Substitutions in an antibody Fv modelled against glutaredoxin 3

This site on glutaredoxin 3 from Alphaproteobacteria posed a problem of mixed chemistry. An acidic helix bearing exposed hydrophobic side chains lay beside a glycine-rich turn, a tyrosine and an arginine, so one antibody surface had to accommodate both charges, nonpolar patches and bare backbone. All structures and outcomes below came from computational prediction, not from an assay.

Target sequence: MQIEIFTGPGCGYCERAKALLTRRGLDFRERDMSDPAVRAEFAERLPRQKAIPQIFIDGAHIGGFEDLEIRLG

Starting Fv: VH: EVQLVESGGGLVQPGGSLRLSCAASGFSINNHIIHWVRQAPGKGLEWVAKIIAAVGATYYADSVKGRFTISADTSKNTAYLQMNSLRAEDTAVYYCSRANKSHGDYALAYWGQGTLVTVSS VL: DIQMTQSPSSLSASVGDRVTITCRASQDISNDLAWYQQKPGKAPKLLIYSASSLESGVPSRFSGSRSGTDFTLTISSLQPEDFATYYCQQNYDPDSLTFGQGTKVEIK

A model of the two together, with the target as the first chain:
């Protein structure tokens, strides 16, 4: 299982999402949008999305923190 | 069109039980988190419980832990609140609600019209 | 639990007035605060999410702001339909949401 999470500074739900993944023993790759290259990739992959966090599992976009909670509980 | 419709409220004696229903339409409850929020007459809003129907996870406010049980039947697209050992302070209008996933937070964007529970001798 | 202290508990205002309602969190909650409007006999209606983001269909005279743990709802020019009770709510703790006590806005 390959997990990517798009995050940014001052994002409380980003920290809660990472905590949930860690609590479940799941490794993830953090994509910090303070990096302009990451912001550009986010805009390309999710052009209508403004909210963070956004999570991909095995290349598939699953959504934000609510969707992660629905998947993992 | 997203709709939530509460039912099952009524008059009940202290120590009694009542089950509320939250019938959802326009979305699948298996893809969302359902919350219950209550409001005592003349008082403010109080969050009560949530359920993540897809995995069966439940969370409760301290004021109702051990007395209330939230559940879901995804085949009926309906969430339930089983209320046991009712007390006068449980008298309230009970709302079910859900967030809008596009907001990225748990601000409650959709609400039913509520169902009144009165706990009185 | 995260406590939300809302003030004032009530206010009287005239159509056209600028109205300001405040809410203070007992700890840092980031921007995870929502504002709701409620009219008698009706369900609450979401106005503002994420402290300052306007819900779809809500008039632009409503705005939200944050300074540290202090949050403000502003109605720039009060309209007759804005006489209602307003609640803030933190969702920083996704497993235990809490509301302020409410502010009733009444016609002067």
């Amino acid at each position: 299982m390959q997990i990517e999470i798009f995050t940014g500074p001052g994002c409380g739900y980003c920290e809660r999402a990472k905590a949930l993944l860690t609590r479940r023993g799941l490794d993830f790759r953090e994509r910090d949008m303070s990096d302009p290259a990451v912001r550009a990739e986010f805009a390309e992959r999710l052009p209508r999305q403004k909210a963070i966090p956004q999570i991909f599992i095995d290349g598939a976009h699953i959504g934000g923190f609510e969707d992660l909670e629905i998947r993992l509980g | 069109e997203v709709q939530l419709v509460e039912s099952g409220g009524g008059l009940v004696q202290p120590g009694g039980s009542l089950r509320l229903s939250c019938a959802a339409s326009g979305f699948s409850i298996n893809n969302h988190i359902i919350h219950w929020v209550r409001q005592a007459p003349g008082k403010g809003l109080e969050w009560v419980a949530k359920i993540i129907a897809a995995v069966g996870a439940t969370y409760y406010a301290d004021s109702v832990k051990g007395r209330f049980t939230i559940s879901a039947d995804t085949s009926k697209n309906t969430a339930y609140l089983q209320m046991n050992s009712l007390r006068a302070e449980d008298t309230a209008v009970y709302y079910c609600s859900r967030a809008n996933k596009s907001h990225g937070d748990y601000a409650l964007a959709y609400w039913g019209q509520g169902t009144l529970v009165t706990v009185s001798s | 639990d995260i406590q939300m202290t809302q003030s004032p508990s009530s206010l009287s205002a005239s159509v056209g007035d600028r109205v300001t309602i405040t809410c203070r969190a007992s700890q840092d909650i980031s921007n995870d605060l929502a504002w709701y409007q409620q009219k008698p006999g009706k369900a609450p209606k979401l106005l503002i999410y994420s402290a300052s983001s306007l819900e779809s269909g809500v008039p632009s005279r409503f705005s939200g702001s944050r300074s540290g743990t202090d949050f403000t709802l502003t109605i720039s020019s009060l309209q007759p339909e804005d006489f209602a009770t307003y609640y803030c709510q933190q969702n920083y703790d996704p497993d235990s949401l809490t509301f302020g006590q409410g502010t009733k806005v009444e016609i002067k």

HC and LC mark heavy- and light-chain residues, numbered sequentially along each chain; residues without a chain label belong to the target. In the starting model, HC K50 and HC K101 formed salt bridges with E69 and D67, while HC I33, HC I52 and HC Y106 covered the same helix. The light chain faced G10, Y13 and R16. Each candidate was compared with the baseline, the best design up to that point.

(1) HC N31L + HC A54G + LC S30A decreased predicted affinity. Both heavy-chain positions had only grazed I70, whereas LC S30 had hydrogen-bonded to the G10 backbone. Alanine lacks that hydroxyl, but the candidate had no reliable pose, so the cause remained uncertain.

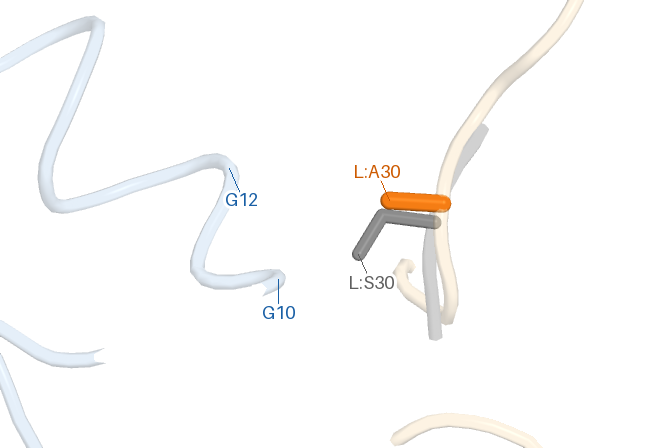
LC S30A near target G10 and G12, with the old side chain gray, the new one orange and target residues blue, as in all close-ups. Dashes in these pictures mark polar contacts in a single prediction; the description keeps to bonds found in a majority of the models.

(2) HC N31R + LC D95E underperformed badly in silico. HC N31 had been marginal to I70, and LC D95 had sat near the like-charged E69. Glutamate retained that charge on a longer arm and may have aggravated the repulsion, although no dependable pose was available to show it.

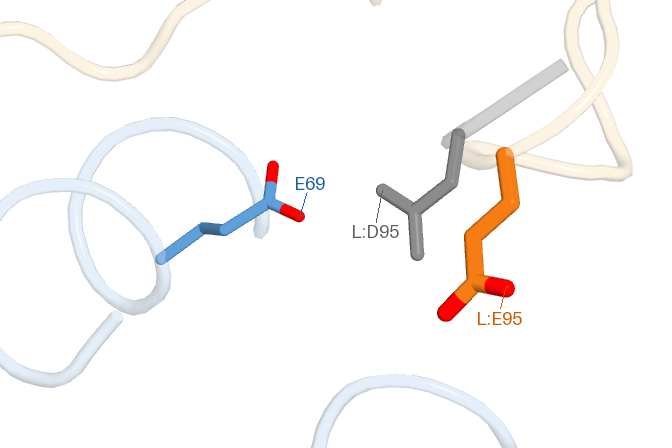
LC D95E beside target E69.

(3) HC I33N + HC A57S + HC Y106K was expected to be a much weaker binder. HC I33 had packed against E66 and I70, and HC Y106 had rested on F65 and E66 while hydrogen-bonding to E69; HC A57 had merely brushed G73. The complex could not be modelled confidently, plausibly because two substantial packing groups were replaced by polar or charged ones.

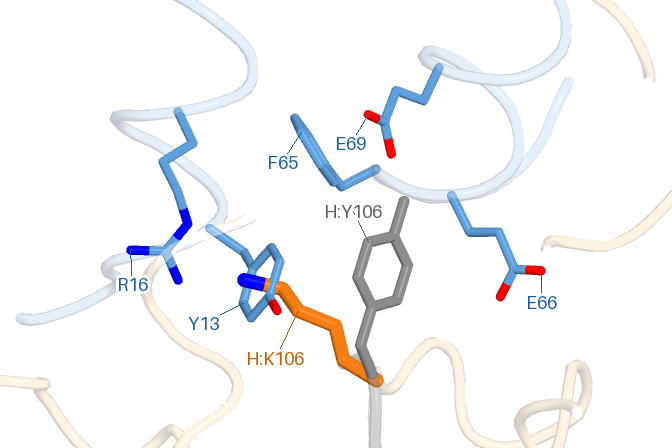
HC Y106K, laid onto the baseline pose, with target Y13, R16, F65, E66 and E69.

(4) With HC V55Q + HC H103N, predicted affinity fell. Valine had scarcely reached the end of the target helix, whereas glutamine hydrogen-bonded to the backbone of I70 and R71 and lay against L72 and G73. HC 103 stayed peripheral to A51, and HC Y106 gained contact with Y13. These added contacts did not explain the decline.

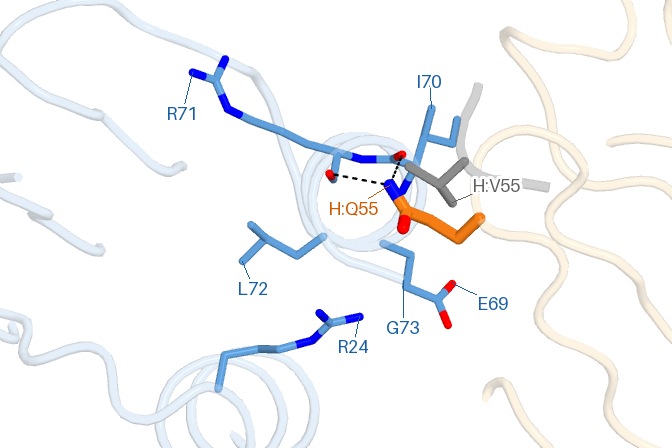
HC V55Q with target R24 and E69 to G73.

(5) HC A54I + HC K101H + LC Y92K sharply lowered predicted affinity, and no credible pose emerged. HC A54 had hardly met I70, but HC K101 had paired with D67 and LC Y92 had packed on R16. Mostly neutral histidine would be a poor partner for the aspartate, and lysine would bring positive charge next to the arginine.

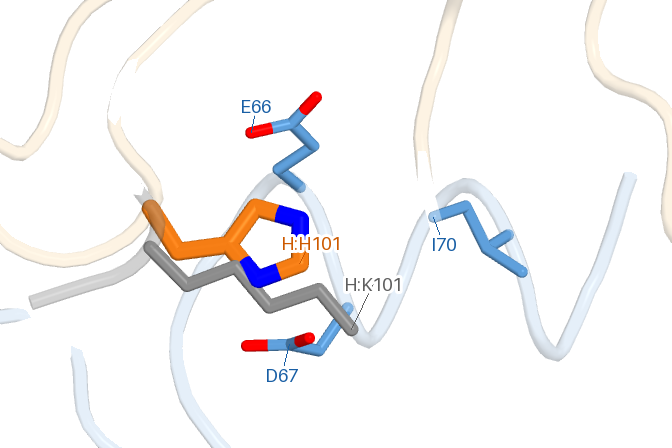
HC K101H facing target E66, D67 and I70.

(6) HC D105E + LC Y92K also fared far worse in silico, without a trustworthy pose. HC D105 had lain against Y13, and LC Y92 had held R16 through packing and a backbone hydrogen bond. The recurrence of LC Y92K was consistent with repulsion from R16, though a poor fit of the longer acid at HC 105 could not be excluded.

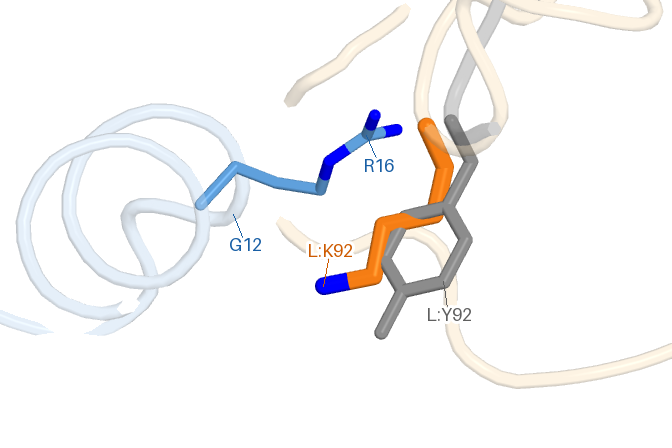
LC Y92K near target G12 and R16.

(7) HC V55R + LC Y92H increased predicted affinity and became the baseline. Where valine had made little contact, arginine hydrogen-bonded to the backbone of E69 and I70 and packed on L72 and G73, despite the nearby positive R24. LC H92 kept the backbone bond to R16, and HC Y106 reached Y13. Glutamine had also bonded to the helix end in candidate 4, so any advantage of arginine may have come from its charge, which suits the exposed carbonyls at a helix C-terminus.

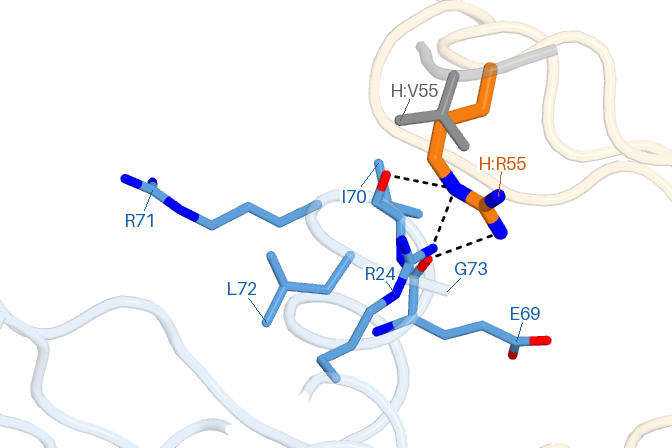
HC V55R with target R24 and E69 to G73.

(8) HC H32M + HC H103F was expected to bind far more weakly. The histidines had only skirted the target, HC H32 near E66 and I70 and HC H103 near A51. Such slight contacts did not account for the loss of a confident pose; an effect on loop shape was possible.

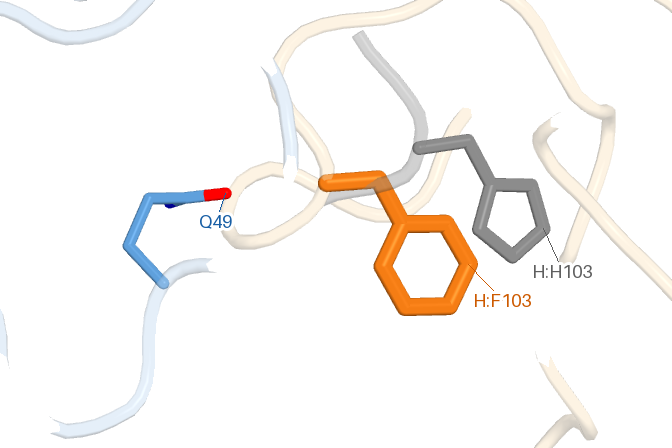
HC H103F near target Q49.

(9) A large drop in predicted affinity followed HC K101H + HC G104W, which yielded no reliable pose. The lysine that paired with D67 was again removed. HC G104 had sat at the edge of Y13, A51 and I52, where tryptophan may have been too bulky or may have restricted the loop backbone.

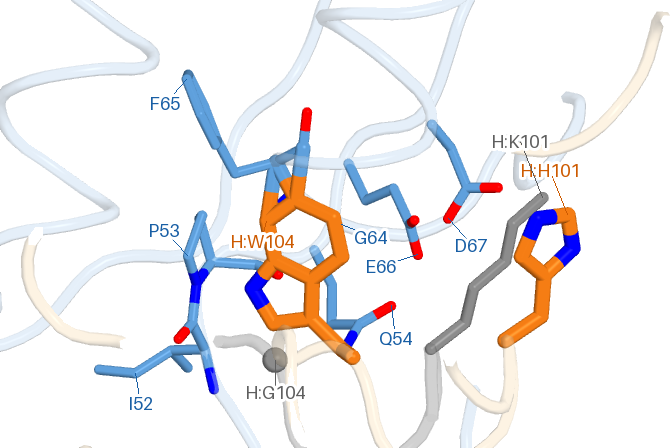
HC G104W and HC K101H with target I52, P53, Q54 and G64 to D67.

(10) HC H32K + HC R55T underperformed by a wide margin in silico. HC H32 had been peripheral to E66 and I70, while HC R55 had bonded to the helix end, which short, neutral threonine probably could not reach. The pose was uncertain, and since valine had supported one at HC 55, the change at HC 32 may also have mattered.

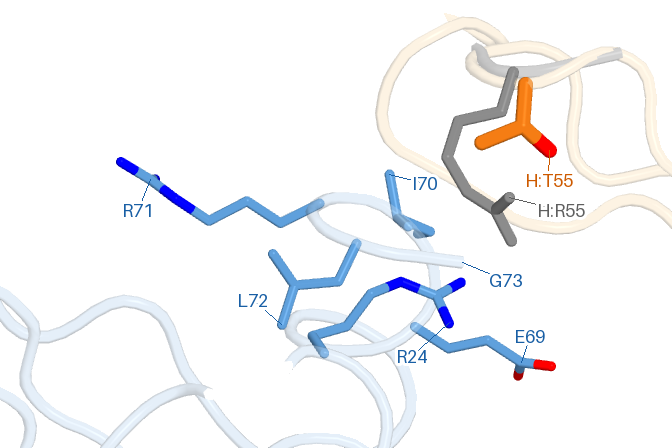
HC R55T with target R24 and E69 to G73.

(11) LC S30Q + LC D32M was expected to be a weaker binder. The hydrogen bond from LC 30 moved from the backbone of G10 to that of G12, and methionine touched G12 as well as Y13, which the aspartate had already contacted. Losing negative charge near R16, a salt-bridge partner of LC D32 in the starting model, may have outweighed the extra packing.

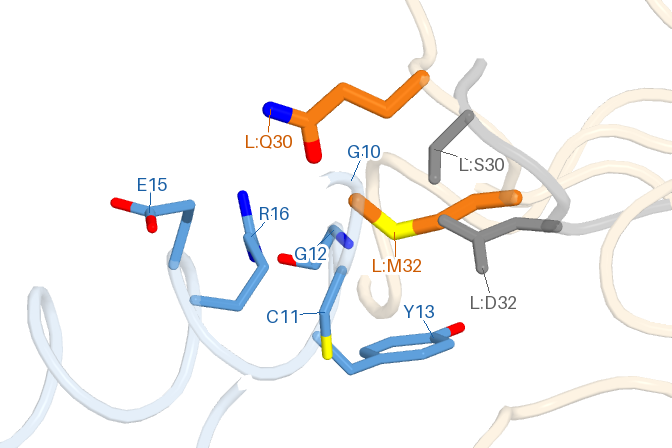
LC S30Q and LC D32M with target G10 to Y13, E15 and R16.

(12) For HC Y59M + HC Y106R, predicted affinity decreased. HC 59 lost its faint contact with E69. Arginine at HC 106 formed a salt bridge with E69 and still lay against Y13 and F65, but gave up the tyrosine's packing on E66 and E69 and its backbone bond to Y13. HC I33 also lost its backbone bond to E66. An ion pair apparently did not make up for the ring's broad coverage.

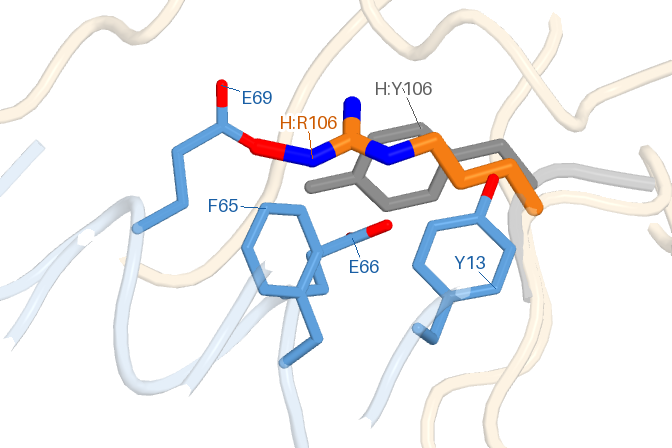
HC Y106R among target Y13, F65, E66 and E69.

(13) HC I52V + LC S30V outperformed the baseline in silico and replaced it. The smaller HC V52 still packed on E69 and I70, while LC V30 exchanged the serine's hydrogen bond for packing on G10. HC Y106 lost contact with Y13. The hydroxyl at LC 30 thus appeared dispensable, perhaps because a nonpolar group larger than alanine could rest on the glycine.

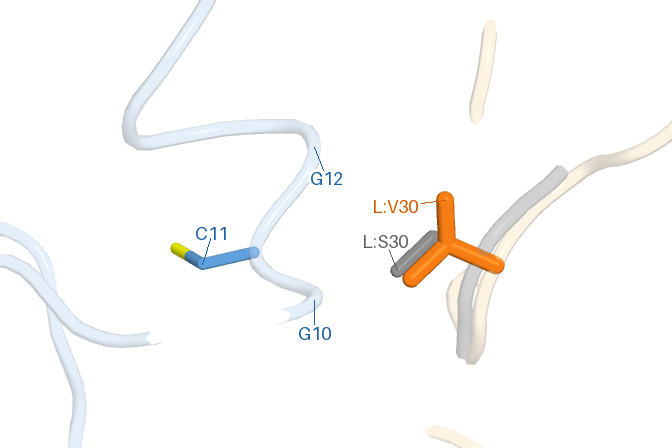
LC S30V against target G10, C11 and G12.

(14) HC N31Y + LC V30Y + LC H92E raised predicted affinity and was carried forward. LC Y30 extended packing from G10 across C11 and G12, a flat stretch suited to a ring. LC E92 kept the backbone bond to R16 and replaced the histidine's side-chain hydrogen bond and packing with a salt bridge. HC Y31 remained marginal to I70. LC P94 gained contact with Y13, while hydrogen bonds from the HC I33 backbone to E66 and the LC N91 side chain to Y13 were lost. The two light-chain substitutions offered the likeliest explanation.

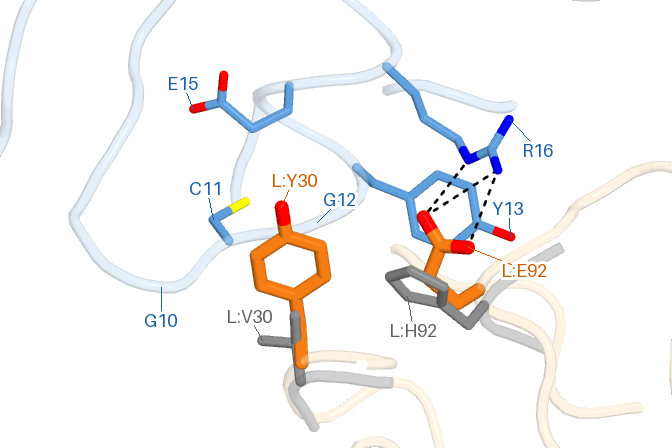
LC V30Y and LC H92E with target G10 to Y13, E15 and R16.

(15) HC A54I + LC N91H underperformed in silico. HC 54 still only grazed I70, while histidine added packing and a hydrogen bond to the existing backbone bond with Y13. However, HC D105 lost Y13 and LC Y30 lost C11. HC Y106 traded its bond to E69 for contact with Y13 and bonds to the F65 and E66 backbone. The local gain seemed to come at the neighbors' expense.

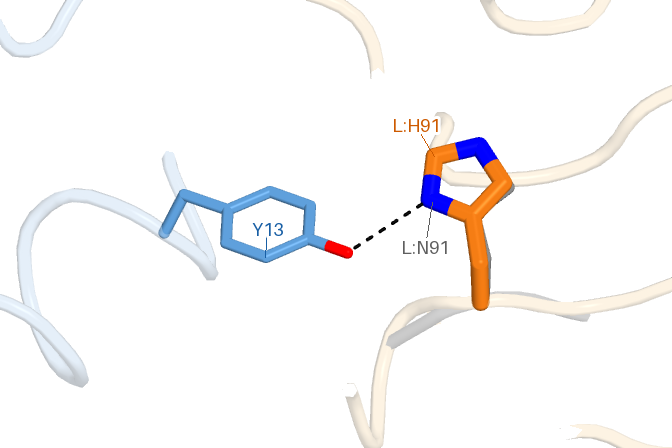
LC N91H beside target Y13.

(16) HC I33F + LC D32A greatly reduced predicted affinity. Isoleucine had spanned E66, E69 and I70, but phenylalanine reached only E66, and alanine lost the aspartate's contact with Y13. The salt bridge from HC K50 to E69 disappeared, as did packing of HC K101 on E66 and HC D105 on Y13. New contacts from HC R55 to I70, HC Y59 to E69 and HC Y106 to Y13 did not compensate. The rigid ring may have disturbed the fit against the helix.

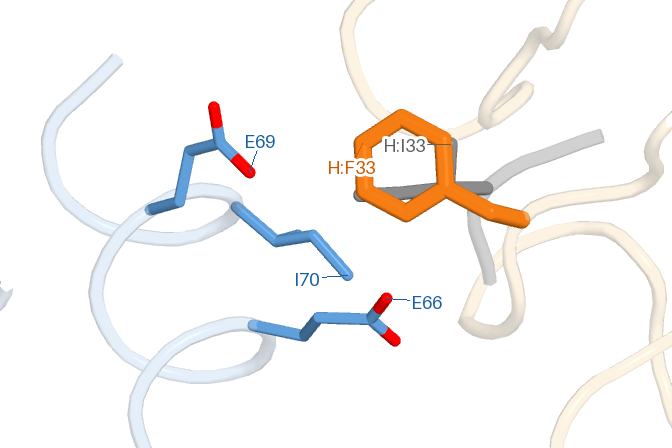
HC I33F against target E66, E69 and I70.

(17) HC H103Y + HC Y106L + LC D93F was expected to be a far weaker binder and could not be placed with confidence. HC H103 had been marginal to A51, and LC D93 to Y13 and R16. The clearest inferred cost was at HC 106, where leucine could offer neither an aromatic face to F65 nor a hydroxyl to E69.

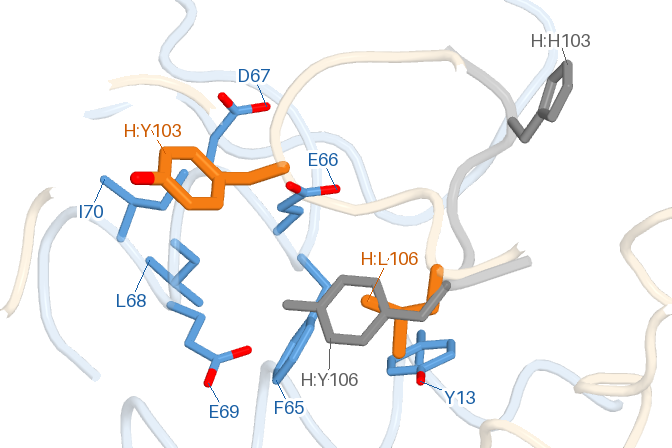
HC Y106L and HC H103Y, laid onto the baseline pose, with target Y13 and F65 to I70.

Candidate 14 was the best design overall, with a confidently modelled interface and much higher predicted affinity than the start. It carried HC N31Y + HC I52V + HC V55R + LC S30Y + LC Y92E.

Final Fv: VH: EVQLVESGGGLVQPGGSLRLSCAASGFSINYHIIHWVRQAPGKGLEWVAKIVAARGATYYADSVKGRFTISADTSKNTAYLQMNSLRAEDTAVYYCSRANKSHGDYALAYWGQGTLVTVSS VL: DIQMTQSPSSLSASVGDRVTITCRASQDIYNDLAWYQQKPGKAPKLLIYSASSLESGVPSRFSGSRSGTDFTLTISSLQPEDFATYYCQQNEDPDSLTFGQGTKVEIK

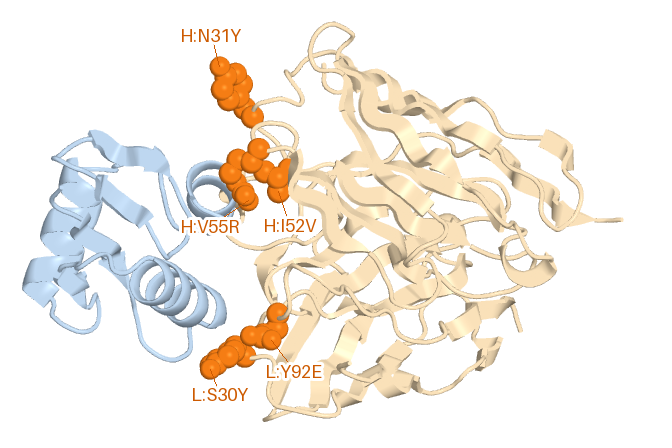
The final complex, with the target pale blue, the binder pale orange and side chains that differ from the start shown as orange spheres.

Because substitutions were never tested singly, the preferences at each position were inferences. Along the acidic helix, the predictions favored lysines at HC 50 and HC 101 for E69 and D67, branched aliphatic residues at HC 33 and HC 52 against I70, tyrosine at HC 106 for F65 and E69, and arginine at HC 55 for the helix end. On the other side, they favored a ring at LC 30 over G10 to G12, glutamate at LC 92 opposite R16, and retention of LC D32, LC N91, LC P94 and HC D105 around Y13. They disfavored lysine facing R16, replacement of HC I33, HC K101 or HC Y106, added bulk at HC 103 or HC 104, and changes at HC 32, even though those last three positions made little direct contact.